Client: The surface my nanobody covers is a largely helical, acidic face of a DUF211 domain-containing protein from Thermoprotei.

The target sequence: MIKRLVLDVLIPIKGPSIVDIAENLSRVKGVNAVNITVKEVDVETQNIIVVIEGENIDFGETRVLIEELGGVIHSVDQVVAGKKIVEVPREIYEEL

The starting nanobody: QVQLQESGGGLVQAGGSLRLSCVASGRDTDDYSSVWFRQAPGKERKFVAAIIKENTYYAESVKGRFTISRDNAKNTVHLQMNSLKPEDTAVYYCHSIDLETYDRYWGKGTQVTVSS

Modelled complex:
């Protein structure tokens, strides 16, 4: 049961707004909250970090929706599954 | 192969309604997404509405005015468009994704023109 997804997504500057993306992602089955943060902006594209939290989040539906909205998923940076969220200690991140 | 055929486009006055249909042939699964896109002259193709799994999604510009629905018995997807505005004028495309193979299929499009 997926509780969190952290996705690195590329979208065109002239593409969908992050507001539209966030609002649509919040309607995916199992999603309780969406945070989208702009990481980097280029002349033609922007790189966003999409954080999705909830209960039993459907990754397939999430992926397809992001793609249909005009995004490209660069990577799945974090997945949290199970009964509760376990955070990764900072020292483990630094060794990766 | 899967073929998609749109119908129901036409000319309508602002405030009016149209119902688009997309009939699929050659499909051998019920596990697919259904999406409508639109493209105005000289503009990029834009997302309008989708059914993915059993959930519906809408572009903010059409939310509350358009409704996407699916009739699996007839292999048909509909887009009910109410309270039409001139800015809704575009070619509307039916799009489908097989959720097992991720193969993508496109229709040829149907013209919707909303006059003021």
């Amino acid at each position: 049961m997926i509780k969190r997804l952290v996705l690195d997504v590329l979208i065109p500057i002239k593409g969908p707004s992050i507001v539209d993306i966030a609002e649509n992602l919040s309607r995916v089955k199992g999603v309780n909250a969406v945070n989208i943060t702009v990481k980097e902006v280029d002349v033609e594209t922007q790189n966003i970090i999409v954080v999705i939290e909830g209960e039993n989040i459907d990754f397939g539906e999430t992926r397809v929706l992001i793609e249909e909205l005009g995004g490209v998923i660069h990577s799945v940076d974090q997945v949290v599954a199970g009964k509760k969220i376990v955070e990764v200690p900072r020292e483990i991140y630094e060794e990766l | 192969q899967v073929q998609l055929q749109e119908s129901g486009g036409g000319l309508v006055q602002a405030g009016g309604s149209l119902r688009l249909s997309c009939v699929a042939s050659g499909r051998d699964t019920d596990d697919y997404s259904s999406v409508w896109f639109r493209q105005a002259p000289g503009k990029e193709r834009k997302f309008v509405a989708a059914i993915i799994k059993e959930n519906t999604y809408y572009a903010e510009s059409v939310k509350g005015r358009f409704t996407i629905s699916r009739d699996n018995a007839k292999n048909t997807v509909h887009l009910q468009m109410n309270s039409l505005k001139p800015e809704d004028t575009a070619v509307y495309y039916c799009h489908s994704i097989d959720l097992e193979t991720y193969d993508r299929y496109w229709g040829k499009g149907t013209q919707v023109t909303v006059s003021s």

How do they meet?

Consultant: The binder's CDR2 lays I52 and Y57 across a patch that includes target V28, V64 and L65. Binder V35, F37, H95 and I97 surround target E68, and binder K53 and R104 form salt bridges. Numbering is sequential along each chain, with no antibody scheme. All structures and effects on binding here are computed predictions, not laboratory measurements. Each design is compared with the parent sequence, meaning the best so far, and every mutation is in the binder.

Client: What does N55→T/I97→M/Y102→G do?

Consultant: It ranks far worse. In the parent sequence, N55 hydrogen-bonds to target E61, while in CDR3, I97 touches target E68 and Y102 covers target R63 and V64. The design has no reliable placement, so its new contacts are unknown, and no single mutation can be blamed.

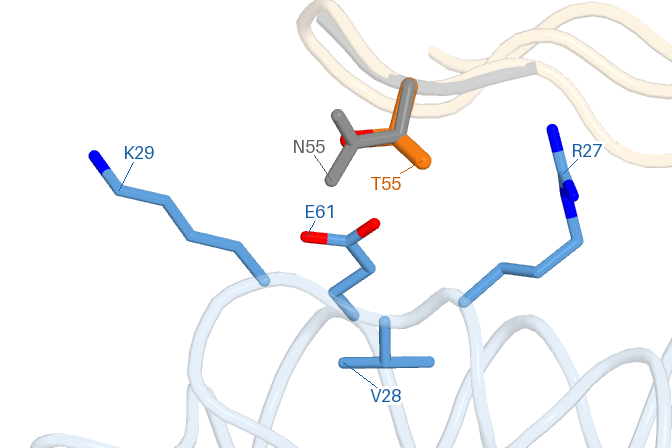
N55→T overlaid on the parent pose near target R27 and E61, with the old side chain gray, the new one orange and target residues blue. These views use one predicted model apiece and draw its polar contacts as dashes; the text follows the consensus of the predictions, so the two can differ.

Client: And Y57→N/Y102→H/R104→H?

Consultant: This is predicted to impair binding severely. Y57 spans target N24, R27, V28 and L65 and hydrogen-bonds to target E61; R104 in CDR3 pairs with target E67 and E68. No dependable complex emerges, perhaps because asparagine covers less surface and histidine is mostly uncharged.

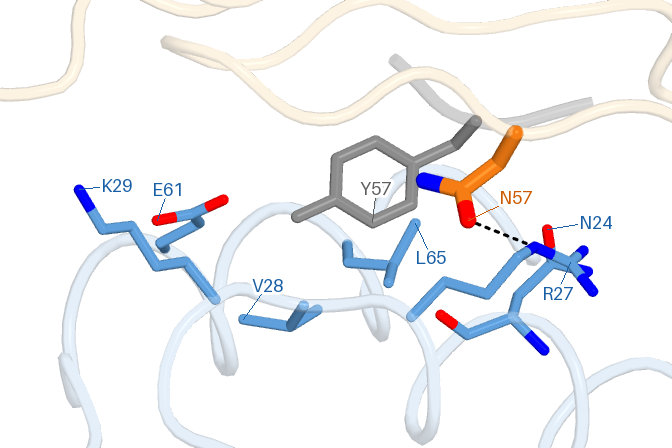
Y57→N with target N24, R27, V28, E61 and L65.

Client: How about I52→L/Y57→W/Y102→E?

Consultant: Affinity is expected to fall sharply. I52 nestles among target E61, V64 and L65, beside binder Y57. Leucine and tryptophan remain hydrophobic, yet the docking becomes uncertain, so shape may matter, though the effect of Y102→E cannot be separated.

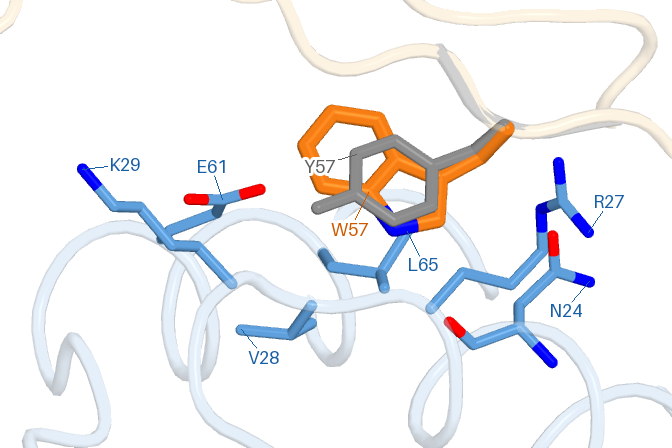
Y57→W overlaid on the parent pose near target R27, V28 and L65.

Client: What happens with V35→R/H95→K/R104→Y?

Consultant: The design ranks far worse. All three original residues contact target E68, H95 through a hydrogen bond. Positive charges might seem to suit a glutamate, but no convincing pose forms, possibly because long side chains crowd this site.

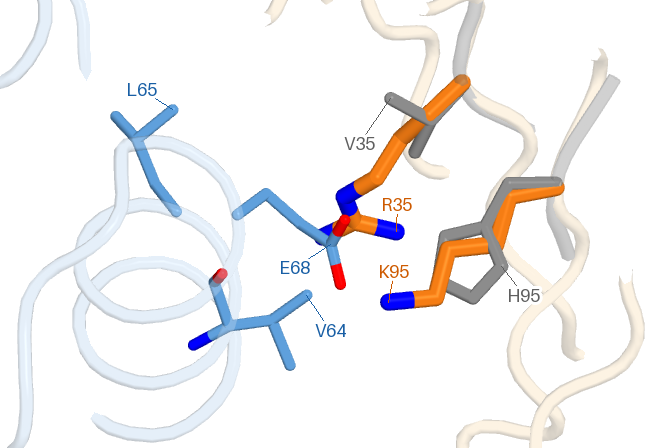
V35→R/H95→K overlaid on the parent pose near target V64, L65 and E68.

Client: And S33→D/Y57→R?

Consultant: Predicted binding is greatly impaired, and the placement is unresolved. S33 in CDR1 only grazes target V64. Aspartate there may be repelled by the acidic helix, while arginine gives up the ring of Y57.

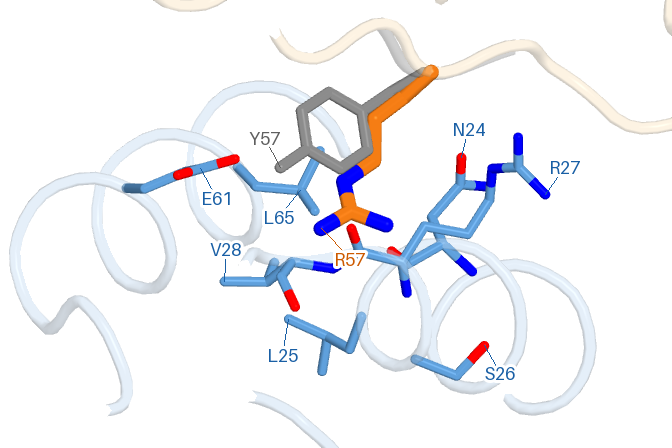
Y57→R overlaid on the parent pose near target N24, R27 and E61.

Client: What about K53→R/Y102→E/R104→K?

Consultant: It ranks better and becomes the parent sequence. R53 keeps the salt bridge to target D58. E102 gives up contact with target V64 but forms a salt bridge to target R63, while K104 pairs only with target E67. Binder S33 gains a hydrogen bond to target E68 and binder I97 reaches target V64, though binder Y58 loses its backbone bond to target N24. The new charge pair may help, but no mutation is isolated.

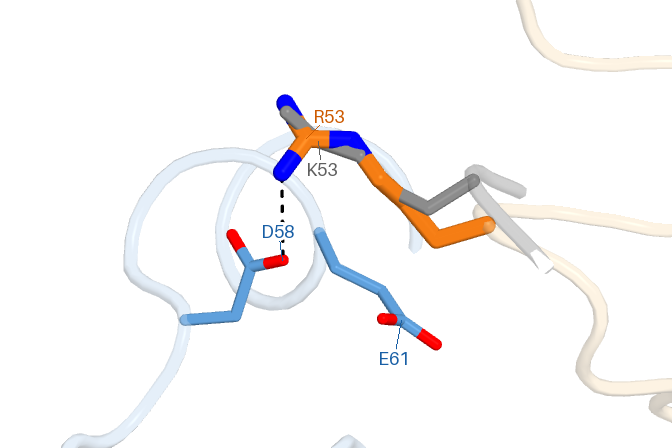
K53→R with target D58 and E61.

Client: How does I52→K/N55→W/Y57→D fare?

Consultant: It is expected to reduce affinity greatly. N55 and Y57 both hydrogen-bond to target E61 in the parent sequence. The new contacts are uncertain, but charges at 52 and 57 probably suit the nonpolar patch around target L65 poorly.

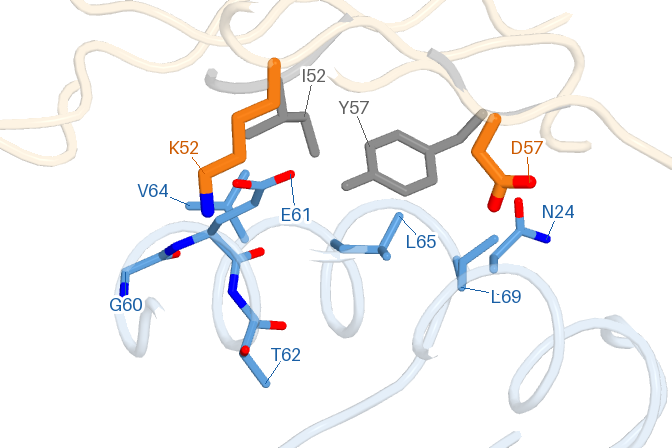
I52→K/Y57→D overlaid on the parent pose near target E61, V64 and L65.

Client: And R53→Y/Y57→G/K104→Y?

Consultant: This ranks far worse, with no trustworthy pose. It removes the charges that pair with target D58 and E67 along with the whole Y57 side chain, plausibly stripping away several anchors at once.

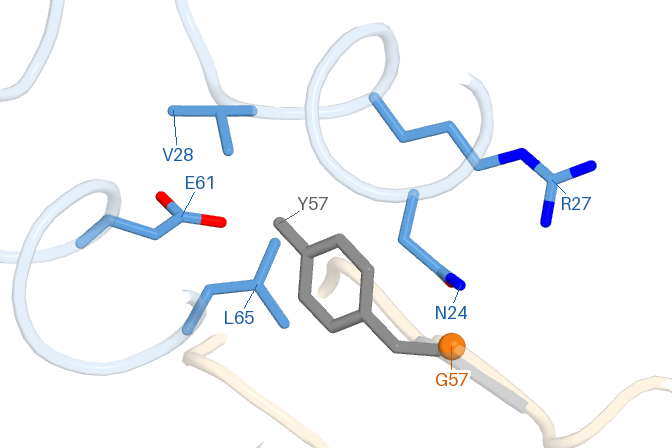
Y57→G overlaid on the parent pose near target N24, V28 and L65.

Client: What does S33→D/I52→T give?

Consultant: A large predicted loss of binding, and no settled placement. Aspartate could repel target E68, the hydrogen-bond partner of S33, and threonine offers target V64 and L65 less nonpolar surface than isoleucine.

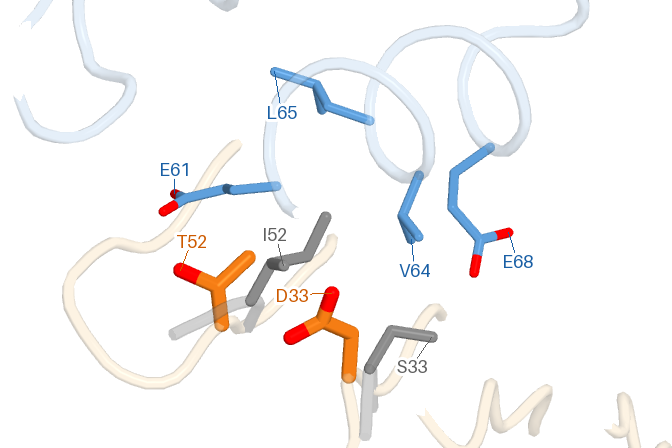
S33→D/I52→T overlaid on the parent pose near target V64, L65 and E68.

Client: And I97→M/L99→I?

Consultant: These CDR3 mutations are predicted to improve binding, and both are carried forward. M97 stays against target V64 but leaves target E68. Like the leucine, I99 touches target V64, and it adds contact with target G60 and a backbone hydrogen bond to target R63. Binder Y58 regains its bond to target N24. The reshaped hydrophobic pair may fit the helix more closely.

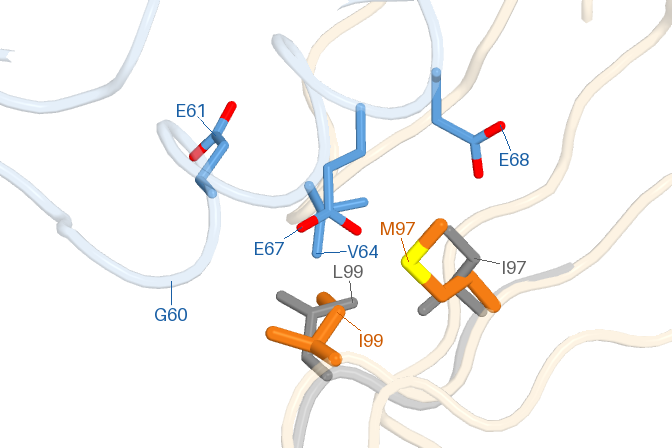
I97→M/L99→I with target G60, V64 and E68.

Client: How about V35→I/Y57→K/E102→T?

Consultant: It ranks far worse and cannot be placed reliably. The Y57 ring and the salt bridge to target R63 disappear, while position 35 grows bulkier beside target E68. Any of these could contribute.

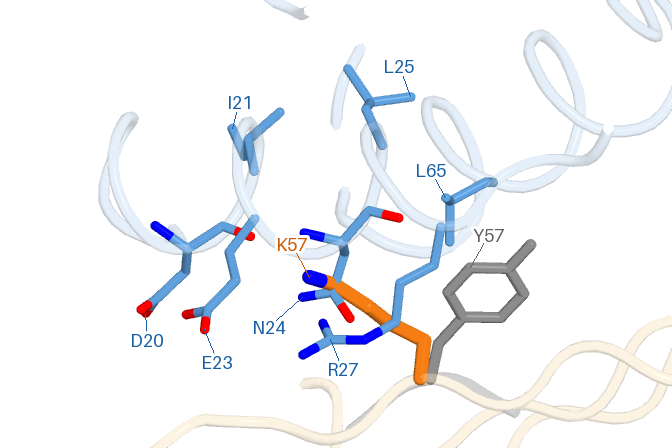
Y57→K overlaid on the parent pose near target N24, R27 and L65.

Client: What of I52→M/Y58→L/E102→K?

Consultant: Expected affinity drops steeply, leaving the pose in doubt. Lysine may repel target R63, and flexible methionine may fill the I52 site less well. Y58 bonds to target N24 through its backbone, so that mutation is harder to interpret.

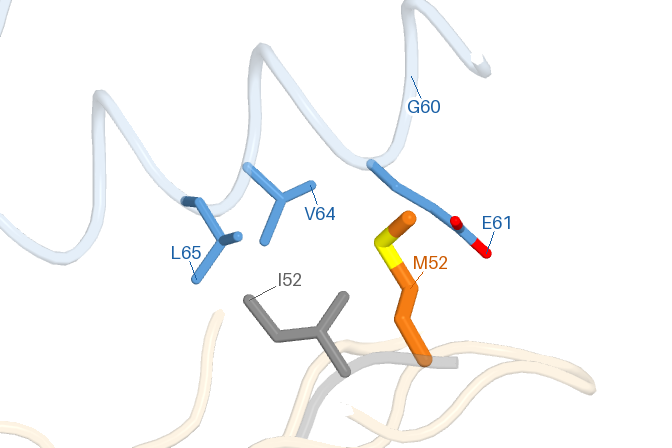
I52→M with target E61, V64 and L65.

Client: And I52→D/H95→Y?

Consultant: Binding is predicted to suffer badly, with no credible complex. Aspartate would replace nonpolar packing with a negative charge beside target E61, and tyrosine may be too large to reproduce the hydrogen bond from H95 to target E68.

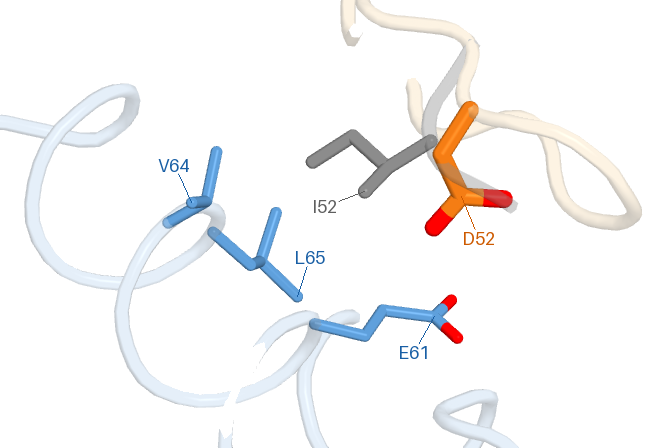
I52→D overlaid on the parent pose near target E61, V64 and L65.

Client: What happens with M97→I/I99→A/E102→Y?

Consultant: The design ranks far worse. Position 97 shifts from target V64 to target E67 and E68. A99 only brushes target V64, losing target G60 and the backbone bond to target R63. Y102 lies against target R63 and V64 without a salt bridge. A looser CDR3 grip is a likely explanation.

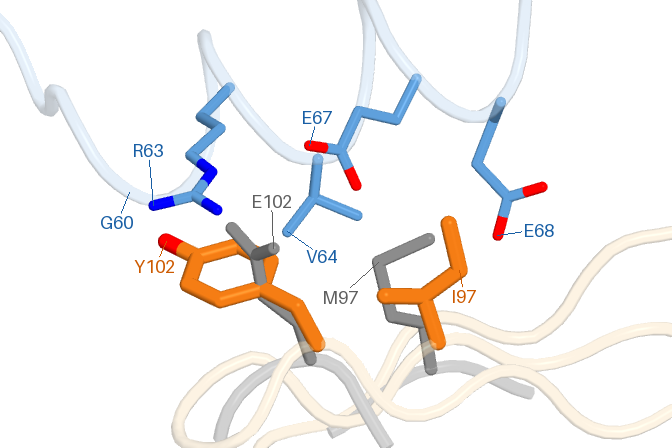
M97→I/E102→Y with target R63, V64, E67 and E68.

Client: And H95→R/K104→Y?

Consultant: This is expected to reduce affinity markedly. R95 turns the hydrogen bond to target E68 into a salt bridge, and position 104 goes from skimming target E67 to no stable contact. However, binder F37, R53 and I99 lose their packing against target E68, E61 and G60, respectively. The new charge pair may come at the expense of the surrounding fit.

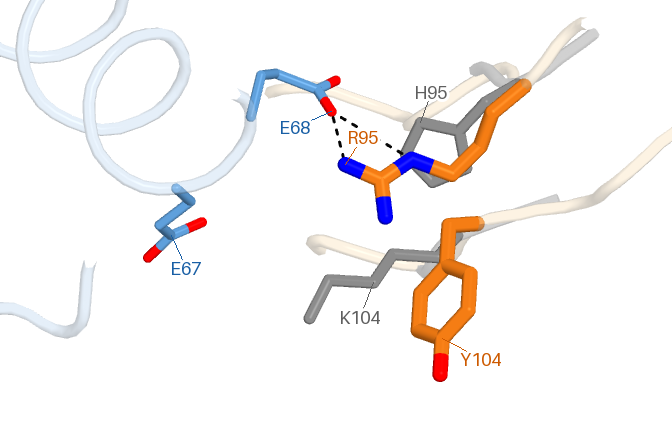
H95→R/K104→Y with target E67 and E68.

Client: How does R53→K/M97→I/E102→Y compare?

Consultant: It ranks far worse. K53 still pairs with target D58 but leaves target E61, I97 touches target V64 and E68, and Y102 forfeits the salt bridge to target R63. Binder I99, though unchanged, loses target V64 and its backbone bond, suggesting that its fit depends on its neighbors.

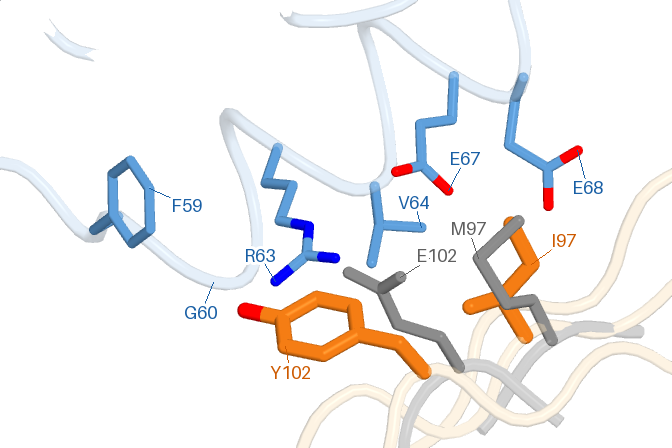
M97→I/E102→Y with target R63, V64 and E68.

Client: What about R53→G/E100→Q?

Consultant: It is predicted to impair binding. Glycine loses the salt bridge to target D58, and binder N55 and Y57 lose their hydrogen bonds to target E61. Position 100 gives up only a glancing contact with target R63, so R53→G seems the likelier cause, although it is not isolated.

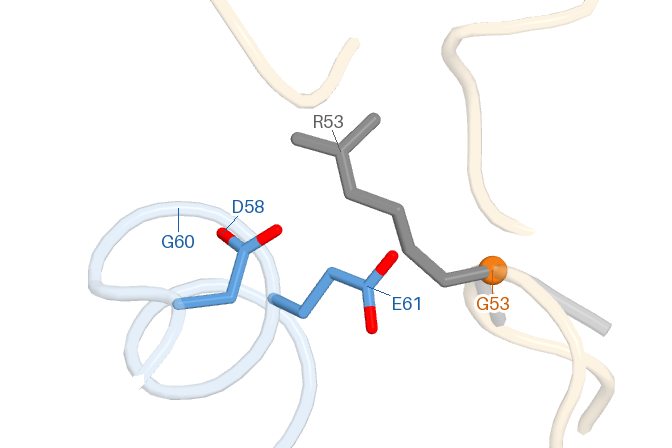
R53→G with target D58, G60 and E61.

Client: And N55→T/T56→E/E102→G?

Consultant: This is expected to enhance affinity and becomes the parent sequence. T55 trades the hydrogen bond to target E61 for packing against target R27, and position 56 goes from grazing that arginine to a backbone hydrogen bond with it. Binder M97 gains target E68, while binder Y58 loses its bond to target N24. G102 surrenders the salt bridge to target R63, which is apparently dispensable here. N55→T and G102 also occur in the first design, so their value may depend on context.

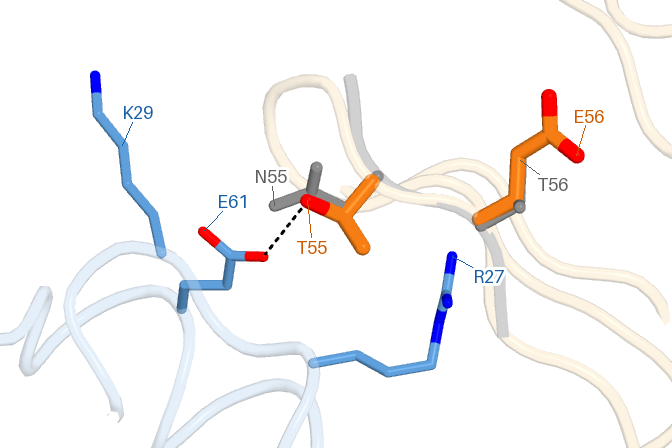
N55→T/T56→E with target R27, K29 and E61.

Client: What does T55→I/Y58→N do?

Consultant: It ranks worse. I55 extends the packing from target R27 to target V28 and K29, and N58 restores the backbone bond to target N24. Binder R53 stops resting against target E61, but the contacts do not clearly explain the result.

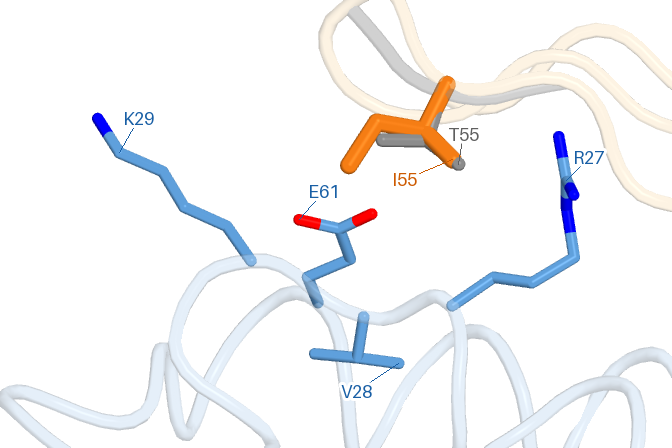
T55→I with target R27, V28 and K29.

Client: Which design is best overall?

Consultant: The one carrying K53→R/N55→T/T56→E/I97→M/L99→I/Y102→G/R104→K, which ranks far better than the start and has a confidently predicted interface.

Its sequence: QVQLQESGGGLVQAGGSLRLSCVASGRDTDDYSSVWFRQAPGKERKFVAAIIRETEYYAESVKGRFTISRDNAKNTVHLQMNSLKPEDTAVYYCHSMDIETGDKYWGKGTQVTVSS

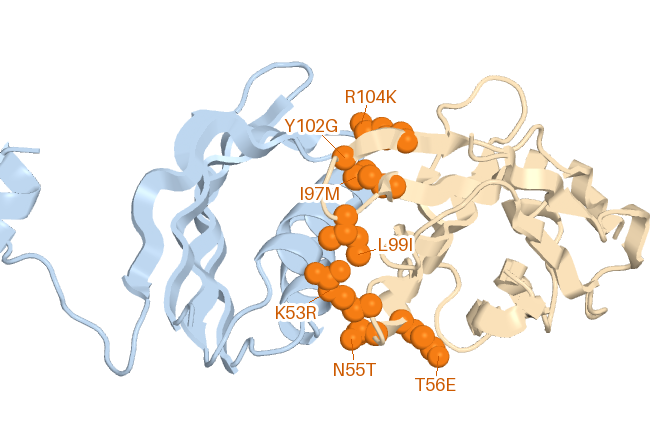
The whole final complex, with the target pale blue, the binder pale orange and side chains that differ from the start as orange spheres.

Client: So what does this target want from a binder?

Consultant: The predictions favor a closely fitted hydrophobic center with polar partners around it. In CDR2, that means branched I52 against target V64 and L65, and aromatic Y57 across target N24, R27, V28 and L65, hydrogen-bonded to target E61. Every design replacing either ranks far worse, though always alongside other mutations. They also favor a positive side chain at 53 for target D58, and T55 and E56 beside target R27.

In CDR3, the preference is for hydrophobic M97 and I99 over target V64, while 102 needs no large side chain in this setting. Target E68 is best served by hydrogen bonds from binder S33 and H95 and packing from binder V35 and F37, with framework F47 covering target L69.

The predictions argue against charges at 52 or 57, aspartate at 33, and longer or bulkier side chains at 35 or 95. Even on this acidic surface, an added positive charge or an extra contact is no assurance of better predicted binding.